Client: The target is a TusA family sulfurtransferase from Psychrobacter: MIHINLASDDQQALLKNSLDTLPVSETEKLNAITPELNITALVDGRGLACPMPLLKTKVALRTMKPSESVYILATDPNSQTDLDAFCQQAGLQLVLSTLSNKSLDDSLEKLDTIFHLIITKTNGN
The starting binder is a nanobody: QVQLVETGGGLVQPGGSLRLSCTASGFSIEYRTATWYRQAPGKQRELVAVILGNGRAANYTDSVRGRFTISRDNTKNMVYLQMNSLKPEDTAVYYCNVAGAGSWGQGTQVTVSS

The predicted pose of the binder on its target:
Amino acid sequence: MIHINLASDDQQALLKNSLDTLPVSETEKLNAITPELNITALVDGRGLACPMPLLKTKVALRTMKPSESVYILATDPNSQTDLDAFCQQAGLQLVLSTLSNKSLDDSLEKLDTIFHLIITKTNGN
Amino acid sequence: QVQLVETGGGLVQPGGSLRLSCTASGFSIEYRTATWYRQAPGKQRELVAVILGNGRAANYTDSVRGRFTISRDNTKNMVYLQMNSLKPEDTAVYYCNVAGAGSWGQGTQVTVSS
């Protein structure tokens, strides 16, 4: 079971709904690394252009403890690239980087592709 | 060109061992979570083992715990699965996954048969 320690009921609901959209293989991965996965921050970057999701992630990281994780949502693919490069440059762990699919076809409108990232603040000294 | 290539599968008798390798190219695995999955005929793909980018929190599905070991060599950009005490139930195609890689490789076939 993934440990979620978000202060807001709205954030907790958004995170739960976001997890429900992930491929089963990604959900199995996240469950297998529990209790090591402790999500204490959520960055909702949907609809924001780069670099805003990265900047919000940097702000969240400043107040997080080592080994805590931030969940990031984004819709701009440049934000996924920025966050990936930031993990490499800053020595952070990239736990998850995937997308959730849009509904395509029938009478429903297509949903935007949503990028999901989980980054763990390293150096659990 | 991001690519994952699994190797090291084969035919082995029960009780035998195999070492699977996953070679990543076009990106660095150093900070990324890596995972082995397997898919037996007629079954869904299932998690086998997971290891974090720093090498911590290696974990295993119950059916392989104590028999399989996931490891990584970030300098060679490789992930490994050492498989000991193999059982017929371990017969499957094995796939590696790395966070941010975006696709599955072709996998490597492991067949355990007497």
Where do they meet?

Consultant: On the target's helical residues from Ser25 to Ile33 and Asp84 to Gln88, and its strand from Gln93 to Ser97. Numbering runs sequentially along each chain, without an antibody scheme. All structures and effects here are computed, not measured. Each step is compared with the parent, the best design so far.

Client: What does R32Y do, in CDR1?

Consultant: It is expected to reduce affinity sharply. The binder's Arg32 forms a salt bridge with the target's Asp84, which a neutral tyrosine cannot replace. The variant has no reliable binding pose.

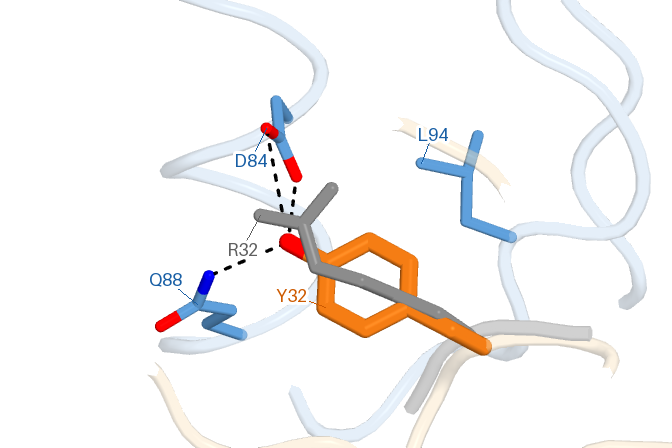
R32Y near Asp84, Gln88 and Leu94, with the old side chain gray, the new one orange and target residues blue. The close-ups each come from a single predicted structure, whose polar contacts are dashed; the text follows the consensus of the predictions, so the two can differ.

Client: And G53S+A57S, in CDR2?

Consultant: The predicted effect is strongly negative. In the parent, Gly53 hydrogen-bonds through its backbone to the target's Gln93, while Ala57 makes no stable contact. The variant's placement is uncertain, and this step cannot separate the two changes.

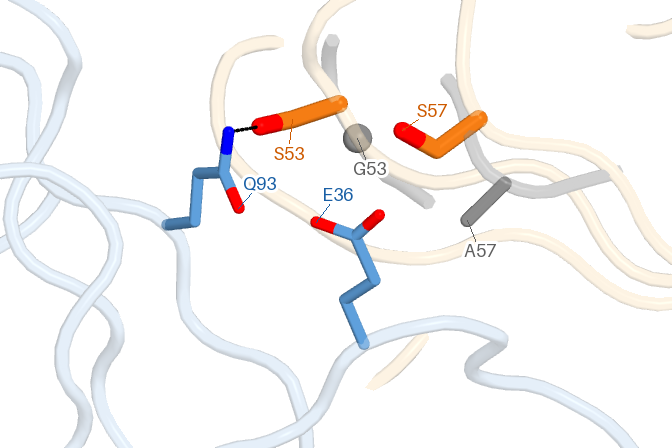
G53S+A57S, with the target's Glu36 and Gln93.

Client: What about S28D?

Consultant: Predicted affinity is essentially unchanged, so the parent stays. Serine and aspartate at this CDR1 position both merely graze the target's Gln88, so the added charge probably has little to act on.

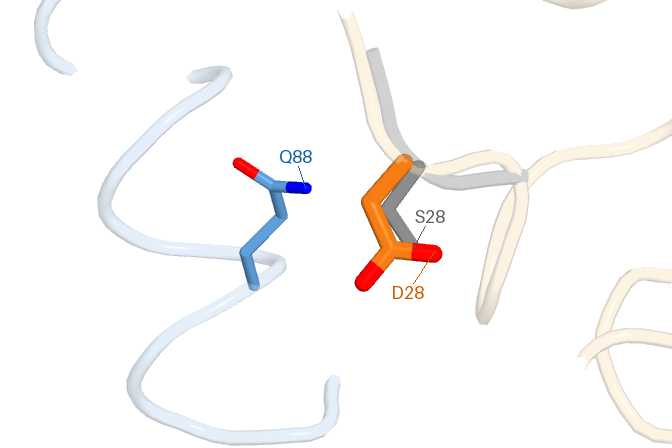
S28D beside the target's Gln88.

Client: How does V50F+R56H fare, in CDR2?

Consultant: A large drop in affinity is expected. Val50 rests against the target's Ala32 and Ile33, and phenylalanine also reaches Lys29. However, histidine gives up Arg56's salt bridge to the target's Glu36, and the binder's Tyr37, Leu47 and Leu52 each lose a contact. The ring may crowd the helix, though either change could be responsible.

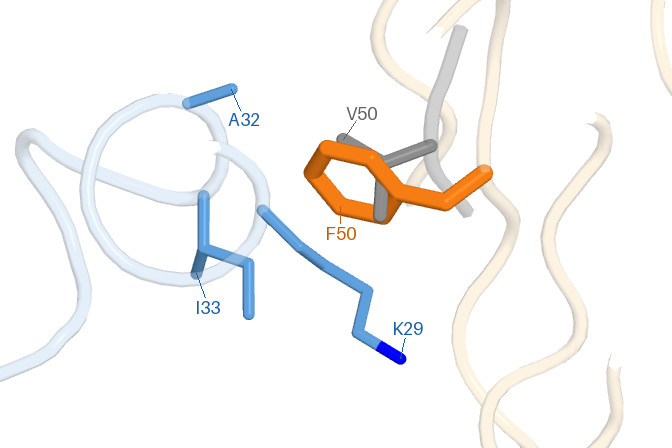
V50F, with the target's Lys29, Ala32 and Ile33.

Client: And S28T+E30N, in CDR1?

Consultant: The predicted effect is positive, and this becomes the parent. Thr28 only brushes the target's Gln88, as serine did, and neither Glu30 nor Asn30 holds a steady contact. The contacts don't explain the gain, and neither change can take the credit alone.

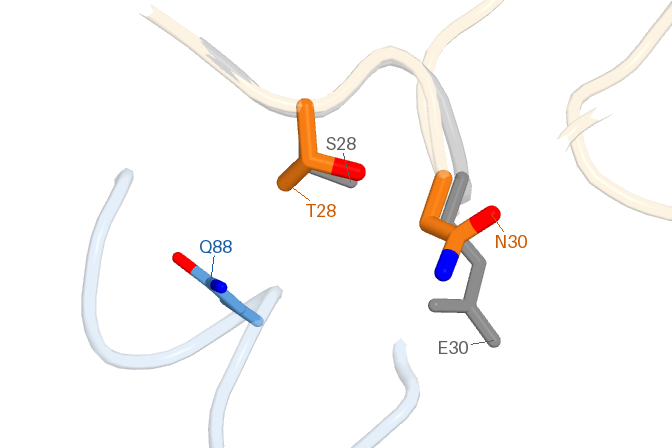
S28T+E30N, with the target's Gln88.

Client: What happens with G100N, in CDR3?

Consultant: It is expected to reduce affinity greatly. Gly100 hardly reaches the target's Asp84 and Ser97, whereas asparagine packs against and hydrogen-bonds to both. Those bonds may not repay the cost of stripping water from polar groups, or the loop may need glycine's flexibility.

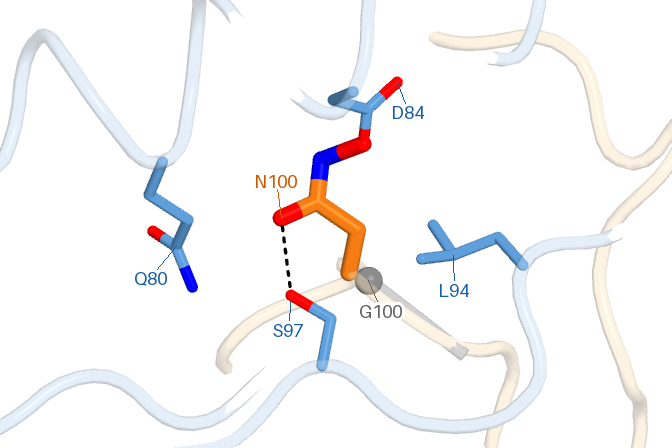
G100N among the target's Gln80, Asp84, Leu94 and Ser97.

Client: And its neighbour, A99G?

Consultant: The predicted effect is heavily negative, with no dependable pose. Ala99's methyl group lies against the target's Leu94. Glycine removes that hydrophobic contact and may also loosen CDR3.

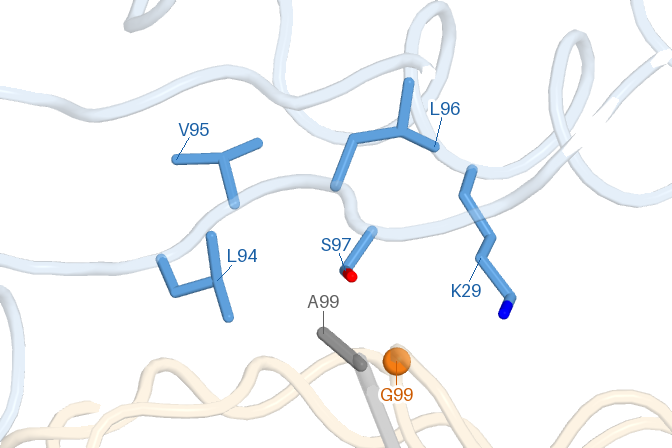
A99G, with the target's Lys29 and Leu94 to Ser97.

Client: What about Y31F+A57P?

Consultant: The predicted effect is neutral, and the parent is kept. In CDR1, phenylalanine loses Tyr31's hydrogen bond to the target's Asp84, but retains the packing on Cys87, Gln88 and Leu94 and the backbone bond to Leu94. Pro57 touches the target's Glu36, as Ala57 does in this parent. Two other contacts lapse, including the binder's Gly53 bond to Gln93. The ring at position 31 seems to matter more than its hydroxyl.

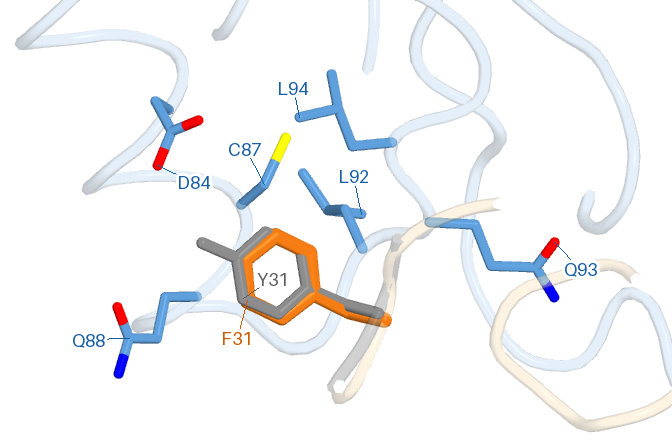
Y31F, with the target's Asp84, Cys87, Gln88 and Leu92 to Leu94.

Client: How about T33P+R56N?

Consultant: Affinity is expected to fall steeply, and the pose is unresolved. In CDR1, Thr33 packs against the target's Lys29 and Val95 and pairs backbone to backbone with Leu94. Proline has no amide hydrogen and restricts the backbone, so it could disrupt that pairing. Arg56 only skims the target's Ser67 in this parent, but its replacement may contribute too.

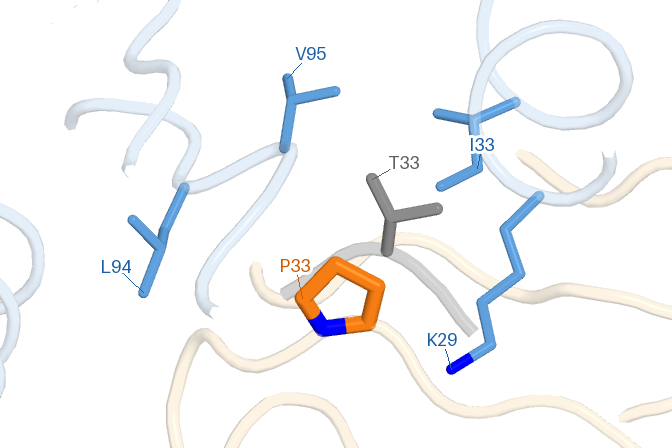
T33P, with the target's Lys29, Ile33, Leu94 and Val95.

Client: What does R32S do?

Consultant: The predicted effect is negative. Serine hydrogen-bonds to the target's Gln88, but Arg32's salt bridge to Asp84 and packing on Leu94 are gone. The binder's Tyr31 also shifts toward the target's Gly91, leaving Asp84, Cys87 and the Leu94 packing behind. Arginine appears to help hold its neighbour in place.

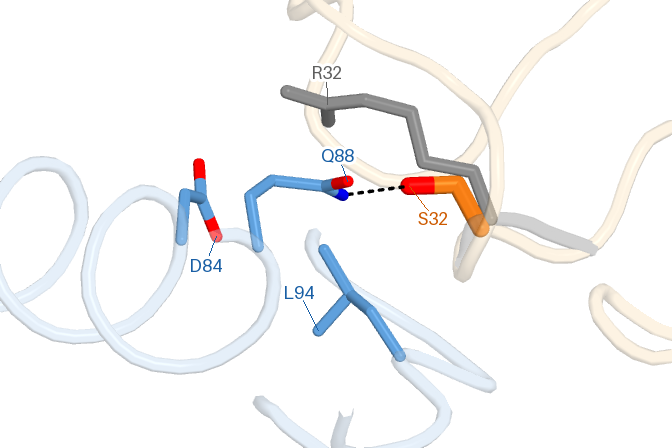
R32S, with the target's Asp84, Gln88 and Leu94.

Client: And Y31Q+G53D?

Consultant: This pair is expected to reduce affinity severely, and yields no trustworthy pose. Glutamine lacks the ring that covers the target's Cys87, Gln88 and Leu94, while aspartate brings a charge to where Gly53 bonds with the target's Gln93. Either could be costly.

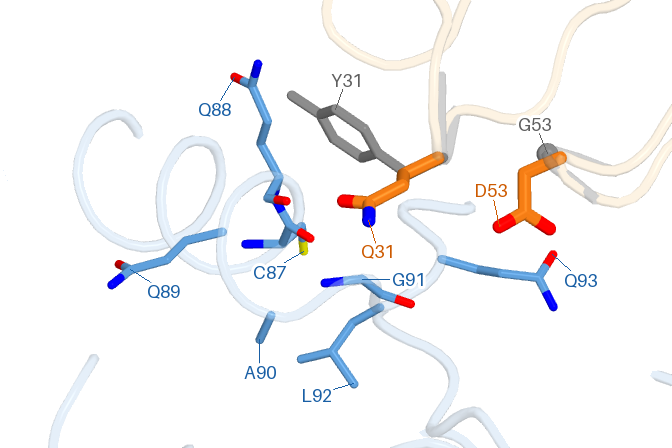
Y31Q+G53D laid onto the parent's pose, with the target's Cys87 to Gln93.

Client: What about G53S alone?

Consultant: It is expected to enhance affinity, and joins S28T+E30N in the new parent. Serine keeps the backbone bond to the target's Gln93 and adds a second hydrogen bond and packing there, as a small hydroxyl suits an amide partner. The binder's Leu52 now meets Gln93 too, and Tyr31 packs on the target's Asp84, apparently outweighing a few contacts lost elsewhere. The earlier loss with G53S+A57S may therefore reflect A57S or the different parent.

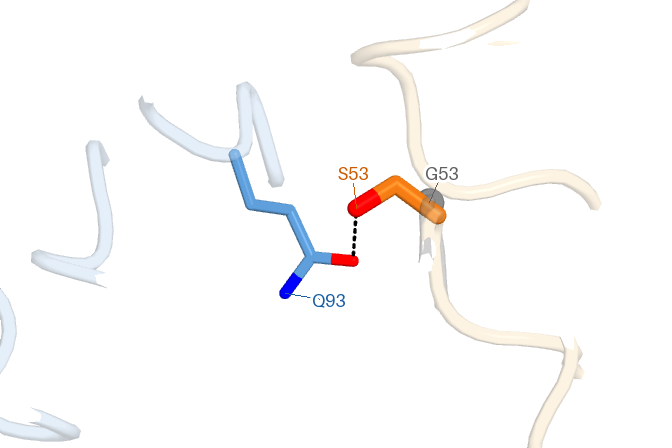
G53S beside the target's Gln93.

Client: How does R32T+T35I fare, in CDR1?

Consultant: The predicted effect is very negative, with no settled pose. Threonine cannot make Arg32's salt bridge to the target's Asp84. Thr35 scarcely touches the target's Lys29, and isoleucine's share of the loss is unknown.

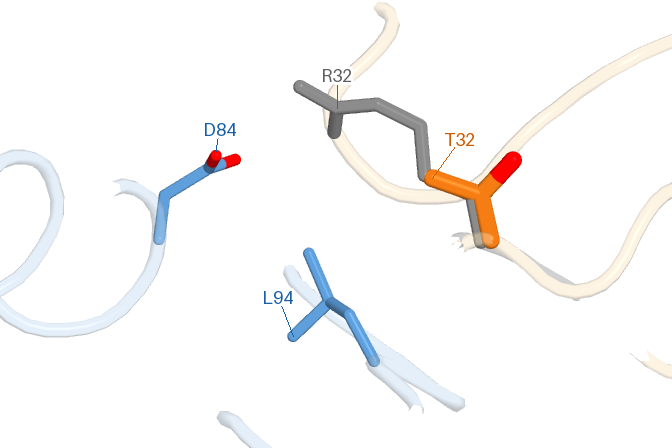
R32T laid onto the parent's pose, with the target's Asp84 and Leu94.

Client: And R32K?

Consultant: It is expected to reduce affinity drastically, again leaving the pose uncertain. Lysine keeps the positive charge, so charge alone seems insufficient. The target's Asp84 may need arginine's reach and its flat guanidinium group, which can donate paired hydrogen bonds.

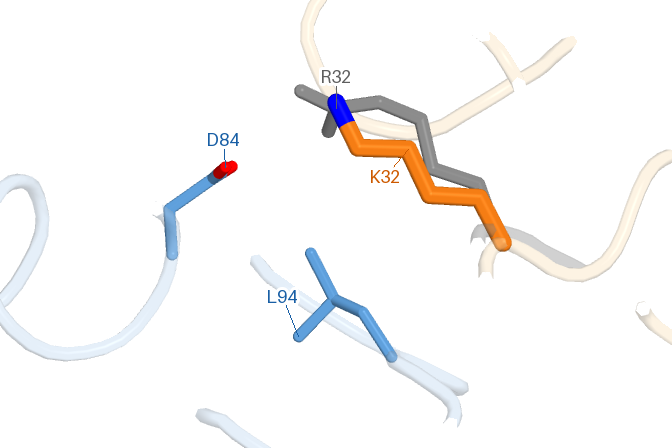
R32K laid onto the parent's pose, with the target's Asp84 and Leu94.

Client: What happens with Y31M+L52P?

Consultant: A large negative effect is predicted. Met31 keeps the backbone bond to the target's Leu94, but packs on Gln88, Gly91 and Leu92, abandoning Asp84 and Cys87. Pro52 nearly loses Leu52's contact with the target's Gln93, and Ser53's backbone bond to it disappears. Both loops seem to lose their fit, so the blame cannot be divided.

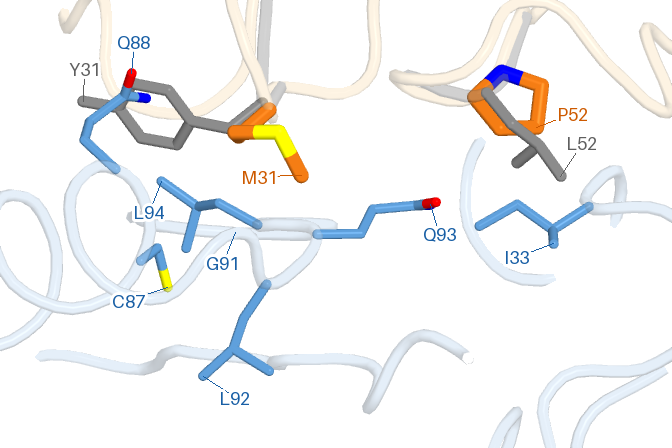
Y31M+L52P, with the target's Ile33, Cys87, Gln88 and Gly91 to Leu94.

Client: And Y31N+A99L?

Consultant: The pair is expected to reduce affinity substantially, and no credible pose emerges. Asparagine is probably too small to cover Tyr31's patch, while leucine may be too bulky where Ala99 meets the target's Leu94 and Val95. Neither change is isolated.

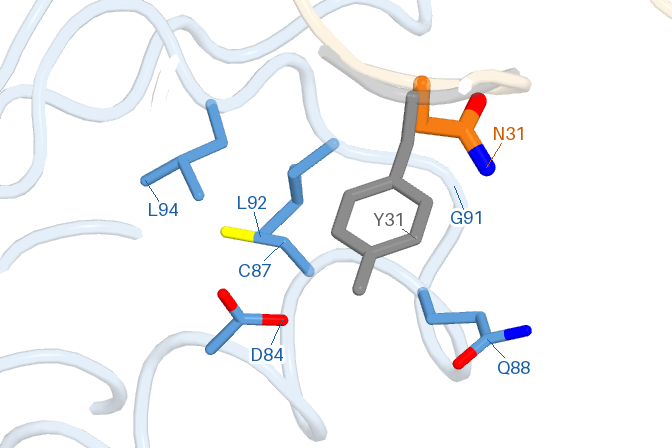
Y31N laid onto the parent's pose, with the target's Asp84, Cys87, Gln88, Gly91, Leu92 and Leu94.

Client: Which design comes out best?

Consultant: The one carrying S28T+E30N+G53S: QVQLVETGGGLVQPGGSLRLSCTASGFTINYRTATWYRQAPGKQRELVAVILSNGRAANYTDSVRGRFTISRDNTKNMVYLQMNSLKPEDTAVYYCNVAGAGSWGQGTQVTVSS
Its predicted affinity is far above the starting design's, and its interface is modelled with confidence. In this model, Thr28 also hydrogen-bonds to the target's Gln88.

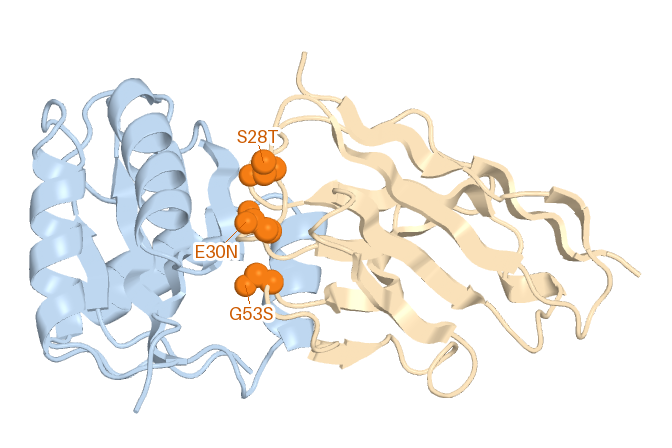
The final complex, with the target pale blue, the binder pale orange and the changed side chains as orange spheres.

Client: So what does this target want?

Consultant: The predictions favor an aromatic ring at binder position 31 against the target's Cys87, Gln88 and Leu94, and specifically arginine at 32 for Asp84. They favor backbone pairing of Tyr31 and Thr33 with Leu94, Leu52 and a small hydroxyl at 53 for Gln93, and a compact Ala99 and Gly100 beside the strand. Thr28 with Asn30 helps, for unclear reasons.

The binder's Tyr37, Leu47, Val50 and Asn59 cover the target's helix from Ser25 to Ile33, and Arg56 pairs with Glu36, though not in every model. The predictions argue against replacing Arg32, trimming Ala99 or putting asparagine at 100. On the weaker evidence of paired changes, they also discourage losing the ring at 31, proline at 33 or 52, and extra bulk at 50 or 99.